# A minibinder for a PknH-like extracellular domain

A tryptophan, set on a strand near a helix and a loop, marked one side of the binding site on the target, a PknH-like extracellular domain-containing protein from Kitasatospora. Its partner was a helical minibinder of 76 residues. All structures and outcomes described here came from computation rather than from measurement.

Target sequence: MDSAANWQQQGYVSSFQTPAIQDSFTFADSADAQSAYRALLTAMDGCQDRSQTLQTNAKITADAKVTKTATSTDGTAYTRVWTGVAGISAPGPQTDHVYFVQRGSVLTVLQYGVPAGTDGDRSQTVSDDQAALAALSNGLDTPAAG

Starting binder: MKTYDDLTPEEKEKVEKLLERYSEKQRKKIKKELEKYLPKVKNPIELENAAIRAIVYVVSDGFFEELDEELEKFIR

Modelled complex:
């Protein structure tokens, strides 16, 4: 497992008015970046169980579902659908998004959540996730919604 | 050890703007999380990033914090 030569994390508020984190890792070469990308995808296979463990440890209903929602040439998108509890986390139904994109020696990870009812008509679909992957692959700093 | 109360009024106002949509109970948790990062904050941009990270970690019930811990395994 090779370490990244450079790592930057940037916070911002998405077009959905939700906080988001974007990580950019630059590796020594593309093989190292691809190896890290694949390792993260493998780690995501266990994230539903880990998310439910977090909920159980917090003594709330363990209803988290983690689903791979899109793939592209360079990236993979997941959602985590769960119900939060006021005072512990974001309240009510939540959809968290995680996007992984690797191109050349760079691996980018974008993370944010979208609470239900934040904008009546706003929804995340498979086509929205494909657009987000494409935007990240083109080197954009923001989600496709911008 | 730097705490939230050690921030200047201008710094607090910036953070409070980010927190205004959250409940008082959530704000307390977010501020406690933010305090973990304050010793390394050197400028207003880093303060904003630290506050957003604290928000994301608290509102996601720790899921994004665990994801970042997996990411950190590739950084040495």
């Amino acid at each position: 497992m090779d370490s990244a030569a450079n790592w930057q994390q940037q916070g911002y508020v998405s077009s959905f008015q939700t906080p988001a984190i974007q990580d950019s890792f630059t590796f020594a070469d593309s093989a190292d970046a691809q190896s890290a990308y694949r390792a993260l995808l493998t780690a995501m296979d266990g994230c539903q169980d880990r998310s439910q463990t977090l909920q159980t440890n917090a003594k709330i209903t363990a209803d988290a579902k983690v689903t791979k929602t899109a793939t592209s040439t360079d990236g993979t998108a997941y959602t985590r659908v769960w119900t939060g509890v006021a005072g512990i986390s974001a309240p009510g139904p939540q959809t968290d998004h995680v996007y992984f994109v690797q191109r050349g020696s760079v691996l980018t990870v974008l993370q944010y959540g979208v609470p239900a009812g934040t904008d009546g008509d706003r929804s995340q679909t498979v086509s929205d996730d494909q657009a987000a992957l494409a935007a990240l692959s083109n080197g954009l700093d923001t989600p496709a919604a911008g | 050890m730097k705490t939230y109360d050690d921030l200047t009024p201008e710094e607090k106002e910036k953070v409070e703007k980010l927190l205004e949509r959250y409940s008082e109970k959530q704000r307390k948790k977010i501020k406690k999380e933010l305090e973990k990062y304050l010793p390394k904050v050197k400028n207003p941009i880093e303060l904003e990033n630290a506050a957003i990270r604290a928000i994301v970690y608290v509102v996601s019930d720790g899921f994004f914090e665990e994801l970042d811990e997996e990411l950190e395994k590739f950084i040495r």

That tryptophan, Trp82, met binder Asp61 in the loop joining helices 3 and 4. Helix 3 lay against target Pro19 and Ile21, while helix 4 ran past target Arg50, Gln111 and Phe25. The starting binder served as the first running best.

(1) The first candidate carried p.Val59Arg, p.Glu66Phe and p.Arg76Asn, and the predicted call was enhanced binding. In helix 4, Phe66 replaced a salt bridge to target Arg50 with packing against the same residue, a pairing that aromatic rings and arginine often adopt. Arg59 in helix 3 kept valine's main-chain hydrogen bond to target Ala90, and the terminal residue still only grazed target Ser3. No change could be credited alone, and all three entered the running best.

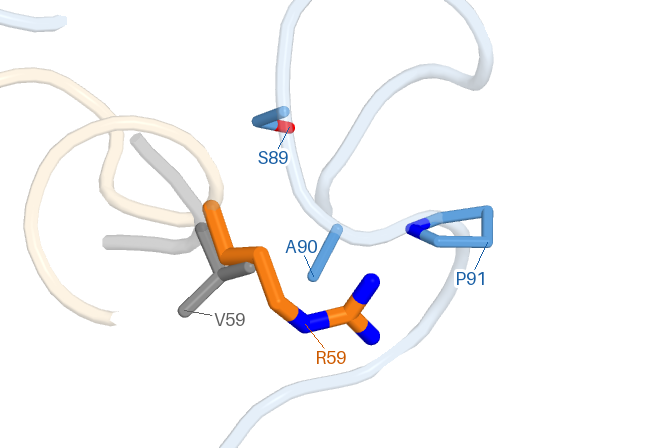
Binder change p.Val59Arg beside target Ser89, Ala90 and Pro91, with the old side chain gray, the new one orange and target residues blue. Here and below, any dashes link polar atoms that lie close in one sampled model; only those that persist from model to model count as bonds in the text.

(2) Against the target, p.Gly62Phe, p.Phe64His and p.Phe66Glu made for a far worse predicted binder. The candidate could not be placed reliably, so its contacts were unknown. Phe64 of helix 4 had rested on target Asp96, Gln111 and Tyr112, and loop residue Gly62 had brushed target Leu54. Since Glu66 merely restored the starting residue, a more polar ring at 64 or a bulkier, stiffer loop may have added to the cost.

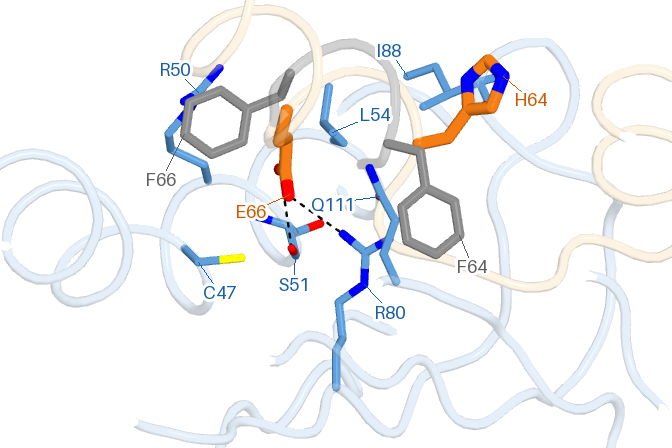
Changes p.Phe66Glu and p.Phe64His with target Arg50, Leu54 and Gln111.

(3) As far as modelled binding went, p.Lys29Phe, p.Ile52Glu and p.Arg53Tyr were strongly detrimental. No dependable arrangement emerged. Lys29 of helix 2 had bonded to the backbone of target Gly87, which a phenyl ring cannot do, and Arg53 had touched target Ile21. Ile52 of helix 3 had nestled among target Gly11, Tyr12, Val13 and Pro19, a largely nonpolar patch that probably suited a carboxylate poorly.

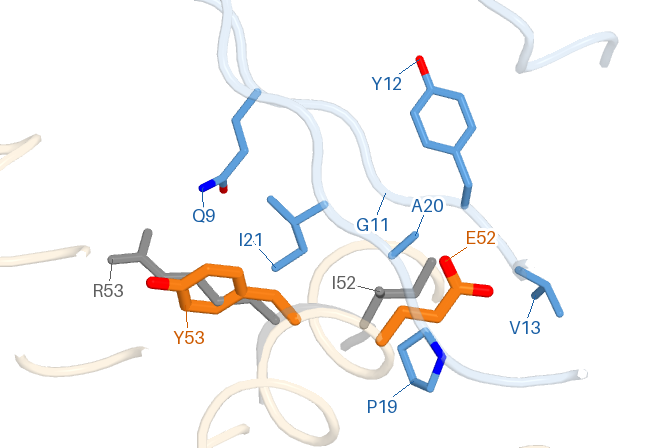
Changes p.Ile52Glu and p.Arg53Tyr with target Tyr12, Pro19 and Ile21.

(4) The candidate with p.Tyr22Ile, p.Arg53Trp, p.Phe64Thr and p.Phe66Trp was classed as about neutral in predicted affinity. Thr64 exchanged the ring's packing for a hydrogen bond to target Gln111, whereas Trp66 spread beyond target Arg50 to Ala43, Met44, Cys47 and Leu54. Trp53 lay on target Gln9 and Ile21, and position 22 lost a faint contact with target Pro19. Gains and losses may have cancelled, and the running best was retained.

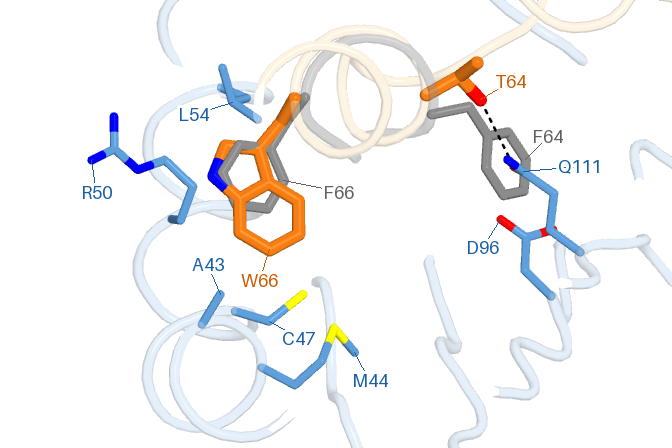
Changes p.Phe66Trp and p.Phe64Thr with target Met44, Arg50 and Gln111.

(5) Evaluating p.Asn49His, p.Asp61Met, p.Phe66Asp and p.Leu67Ser suggested far poorer predicted binding. The complex was too uncertain to interpret. Asn49 of helix 3 had bonded to the target backbone at Gln9 and Gly11, and Asp61 had paired with target Arg80. In helix 4, Phe66 had covered target Arg50, and Leu67 target Val98, Phe100 and Gln111. Small polar replacements plausibly stripped that helix of useful packing.

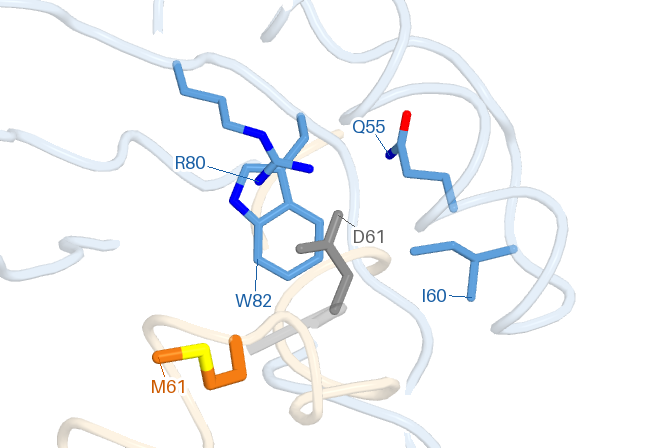
Change p.Asp61Met, laid onto the earlier design's pose, with target Ile60, Arg80 and Trp82.

(6) Together, p.Ser60Gln, p.Asp61Ala, p.Phe64Tyr and p.Leu71Lys were expected to weaken the complex greatly. The binder found no trustworthy position. Leu71 of helix 4 had sat against target Phe25, Leu40 and Val109, where burying lysine's charge would probably be costly despite nearby target Asp23. That cost could not be separated from the changes around the loop, including removal of the carboxylate that had met target Arg80.

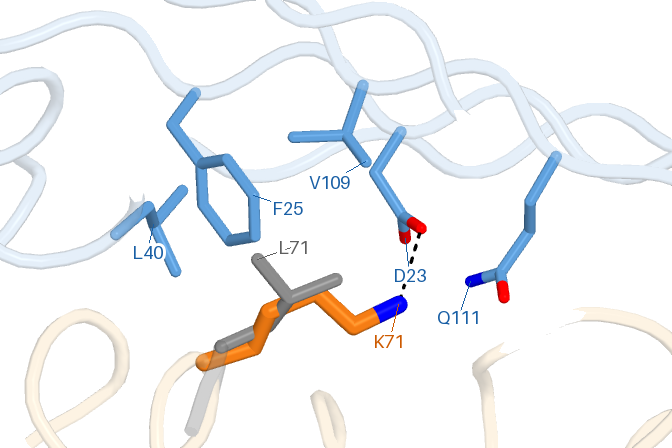
Change p.Leu71Lys with target Asp23, Phe25, Leu40 and Val109.

(7) For p.Arg59Lys, p.Phe64Tyr and p.Leu71Tyr, the predicted call was reduced binding. Lys59 preserved the backbone bond to target Ala90. Tyr71 kept leucine's partners and also reached target Trp7, but Tyr64 held only target Gln111, losing Asp96 and Tyr112. Binder Leu67 also left target Val98, suggesting that the larger side chains disturbed the seating of helix 4.

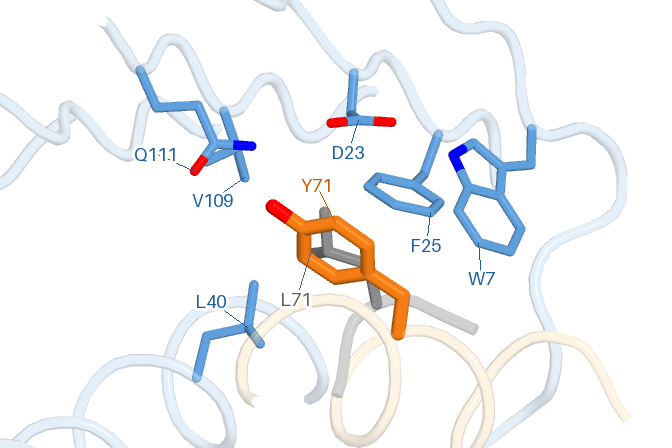
Change p.Leu71Tyr with target Trp7, Phe25, Leu40 and Val109.

(8) Changes p.Arg21Lys, p.Gln26Met and p.Phe64Asp made for a much worse binder in the prediction. No credible complex was obtained. Loop residue Arg21 had bonded to the backbone of target Gln17, and Gln26 of helix 2 had skimmed target Ser89. Aspartate at 64 removed a packing ring and risked repulsion from target Asp96, a possible contributor that was not tested alone.

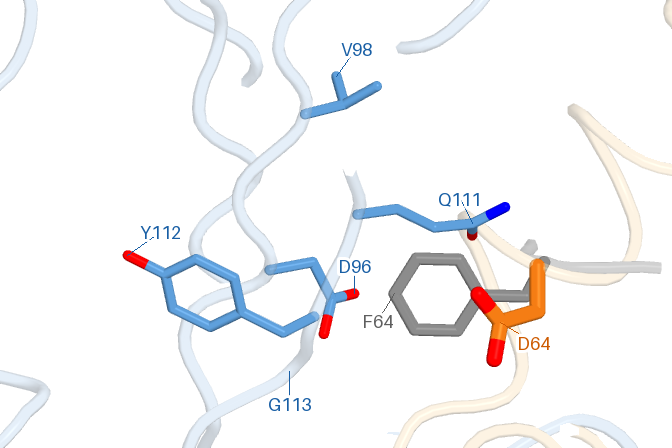
Change p.Phe64Asp with target Asp96, Gln111 and Tyr112.

(9) For computed binding, p.Ile52Val, p.Asp61Phe and p.Glu70Lys were severely detrimental. Phe61 gave up the salt bridge to target Arg80 but packed widely, on target Leu54, Gln55, Ala58, Ile60, Trp82, Ile88 and Ser89. The shorter Val52 lost target Tyr12 and Val13, while position 70 in helix 4 stayed on target Ala43 with its charge reversed. The contacts did not readily explain so large a decline.

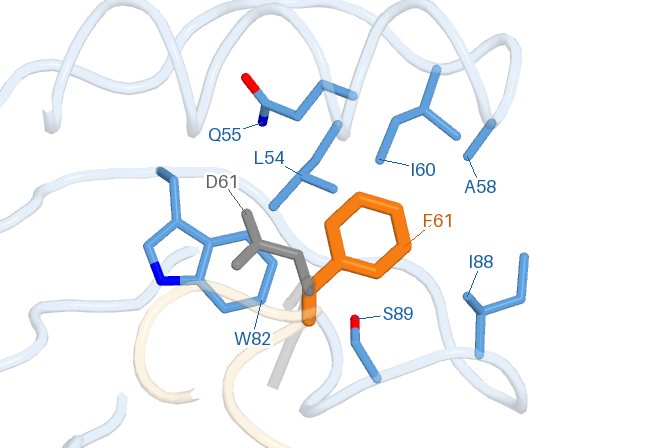
Change p.Asp61Phe with target Leu54, Ile60, Trp82 and Ile88.

(10) The combination of p.Arg59Val, p.Asp61Ala, p.Asp68Tyr and p.Phe74Leu was predicted to be sharply affinity-reducing. Its placement remained unresolved. Near the end of helix 4, Phe74 had occupied a hydrophobic pocket formed by target Phe25, Phe27, Ala36, Leu40 and Leu107, which leucine may have underfilled. The candidate also replaced the aspartates that had bonded to target Arg80 and Gln111, so the cause was uncertain.

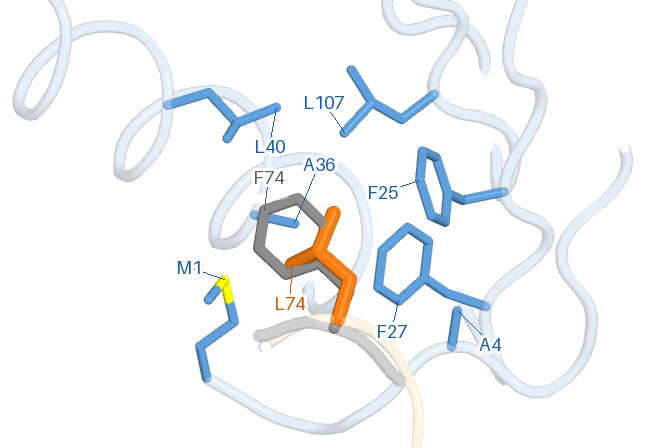
Change p.Phe74Leu with target Phe25, Phe27, Leu40 and Leu107.

(11) Assessment of p.Thr3Lys, p.Arg21Pro and p.Asp61Leu pointed to better predicted binding. Leu61 packed against target Gln55, Ala58, Ile60, Trp82 and Ser89, forfeiting the salt bridge to Arg80 but removing a negative charge near target Asp96. Binder Ser60 gained a backbone hydrogen bond with target Arg80. Pro21 let go of target Gln17, and position 3 remained off the interface. A moderately sized nonpolar residue beside Trp82 was a plausible, though unisolated, explanation. This candidate became the running best.

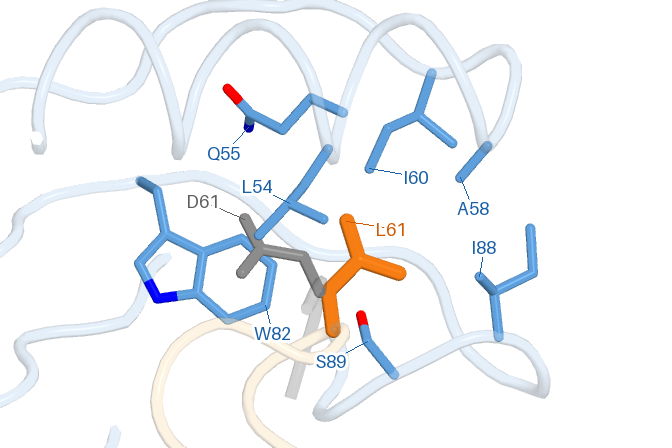
Change p.Asp61Leu with target Gln55, Ala58, Ile60 and Trp82.

(12) Changes p.Glu16Asp, p.Phe64Asn and p.Leu67Ile were expected to weaken the complex. Position 16 in helix 1 had no lasting target contact before or after, and Ile67 kept leucine's partners, target Val98 and Gln111. Asn64, however, lost target Asp96 and Tyr112 and scarcely reached Gln111, making the missing ring the likeliest cause.

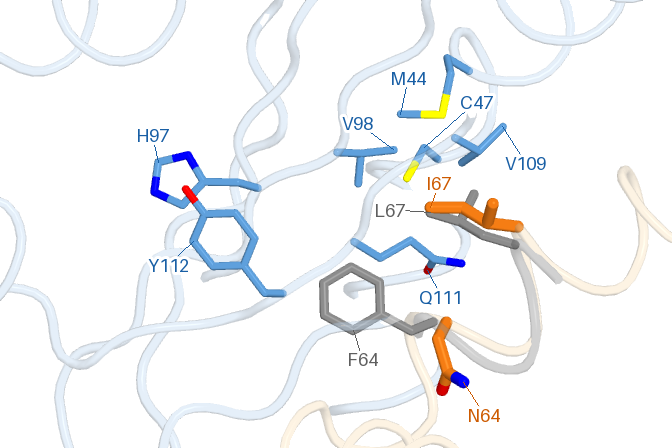
Changes p.Leu67Ile and p.Phe64Asn with target Val98, Gln111 and Tyr112.

(13) With p.Ile52Val, p.Arg59Lys, p.Leu67Asp and p.Ile75His, the predicted call was greatly reduced binding. No reliable geometry was available. Leu67 had faced target Val98 and Gln111, probably a poor place to bury a charge. Ile75, in the binder's tail, had leaned on target Trp7 and Phe25, and shortening Ile52 may again have thinned the packing of helix 3.

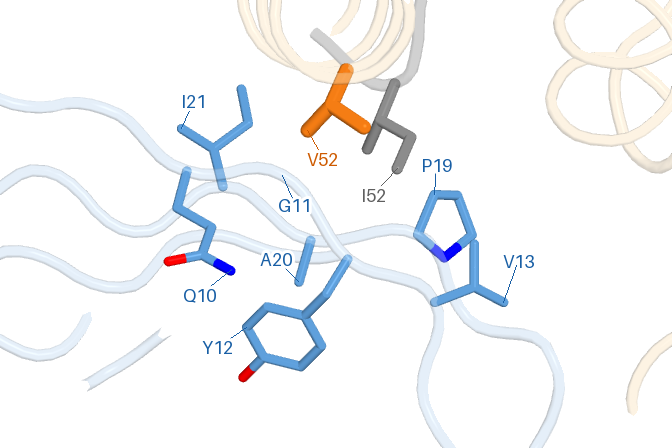
Change p.Ile52Val, laid onto the earlier design's pose, with target Tyr12, Val13 and Pro19.

(14) Against the target, p.Tyr22Phe, p.Phe64Asp and p.Asp68Tyr gave a worse modelled binder. In helix 4, Tyr68 replaced a like-charge approach to target Asp23 with a hydrogen bond and packed on target Trp7, keeping the bond to Gln9 but not that to Gln111. Phe22 made no stable contact, and Asp64 only grazed target Gln111. Lost packing at 64 seemingly outweighed any benefit at 68.

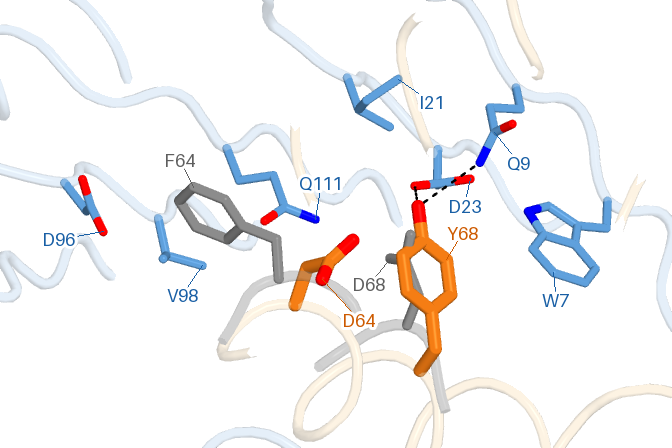
Changes p.Asp68Tyr and p.Phe64Asp with target Trp7, Asp23, Asp96 and Gln111.

(15) As far as predicted binding went, p.Lys29Arg, p.Phe63Glu and p.Phe66Trp were highly detrimental. The binder could not be located with confidence. Phe63 of helix 4 had packed against target Cys47, Ser51, Leu54 and Arg80. Because Lys29 had been only marginally engaged and Trp66 had been accommodated in candidate 4, suspicion fell mainly on exchanging that ring for a carboxylate.

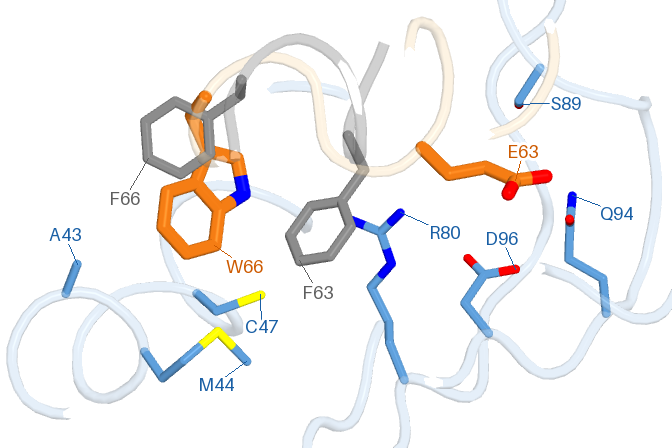
Changes p.Phe63Glu and p.Phe66Trp with target Met44, Cys47 and Arg80.

(16) The candidate bearing p.Ser60Ile, p.Leu67Val, p.Leu71Trp and p.Phe74Val was computed to be strongly affinity-reducing. It sat differently on the target. Ile60 met target Met44, Val98 and Phe100, Val67 moved to target Pro19 and Ile21, and Trp71 left the target's Phe25 region for Tyr12 and Pro19. Val74 had no steady partner. Too much bulk at 71 and too little at 74 may have disfavored the original seating.

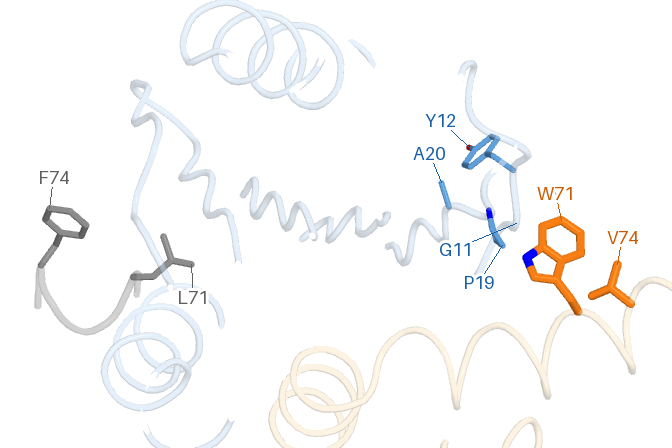
Changes p.Leu71Trp and p.Phe74Val, with the old binder laid onto the new pose, and target Gly11, Tyr12, Pro19 and Ala20.

(17) Evaluation of p.Glu16Asp, p.Lys31Arg, p.Tyr57Ile and p.Leu67Ile suggested better predicted binding. Ile67 traded target Val98 for Met44 while keeping Gln111, and binder Phe64 picked up Val98. In helix 3, position 57 released target Ile21, and binder Arg53 gained a salt bridge to target Asp23. Positions 16 and 31 stayed off the interface. Credit could not be divided, but the two changes shared with candidate 12 strengthened the inference that Asn64 had been the liability there. All four were kept.

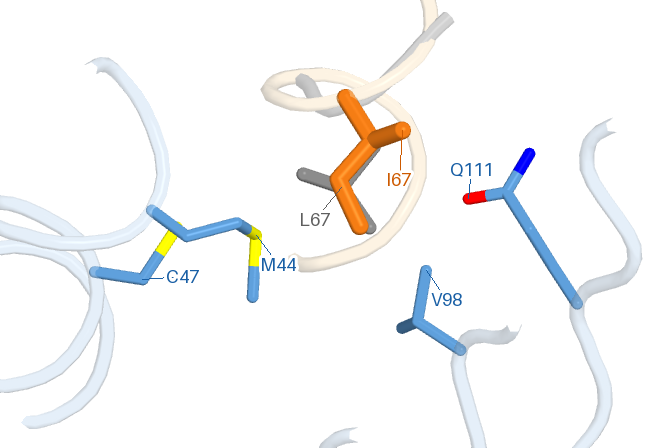
Change p.Leu67Ile with target Met44, Cys47, Val98 and Gln111.

Candidate 17, which inherited the changes of candidates 1 and 11, was the best overall. It ranked far above the starting binder, and its interface was predicted with confidence.

Final binder: MKKYDDLTPEEKEKVDKLLEPYSEKQRKKIRKELEKYLPKVKNPIELENAAIRAIVIVRSLGFFEFIDEELEKFIN

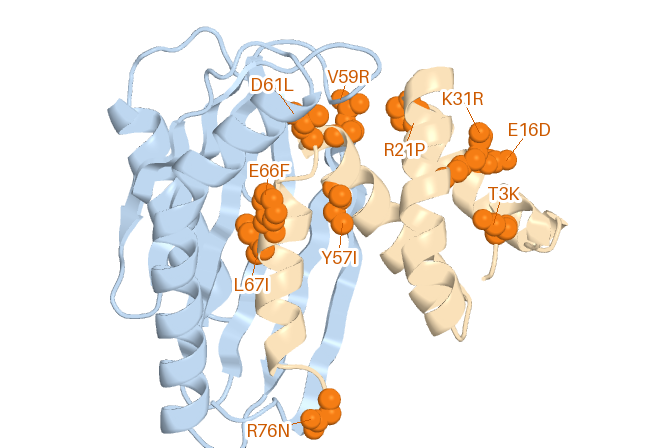
The whole final complex, with the target pale blue, the binder pale orange and side chains that differ from the start as orange spheres.

The predictions favored a hydrophobic face along binder helix 4: Phe63 against target Cys47 and Arg80, Phe64 over target Val98 and Tyr112, an aromatic residue at 66 beside target Arg50, and an aliphatic one at 67. Leu71, Phe74 and Ile75 completed that face around target Phe25. Elsewhere, the preferred designs placed leucine at 61 beside target Trp82 and kept isoleucine at 52 against target Tyr12 and Val13. Polar support came from binder Asn49 and Arg53 near target Gln9, and from backbone bonds at 59 and 60.

The predictions generally disfavored candidates with charges at 52, 63, 64, 67 or 71, larger rings at 71, or smaller side chains at 52 and 74. Replacing Phe64 broke even only once, with threonine in a candidate that also carried Trp66. Because every candidate combined several changes, each of these preferences remained an inference.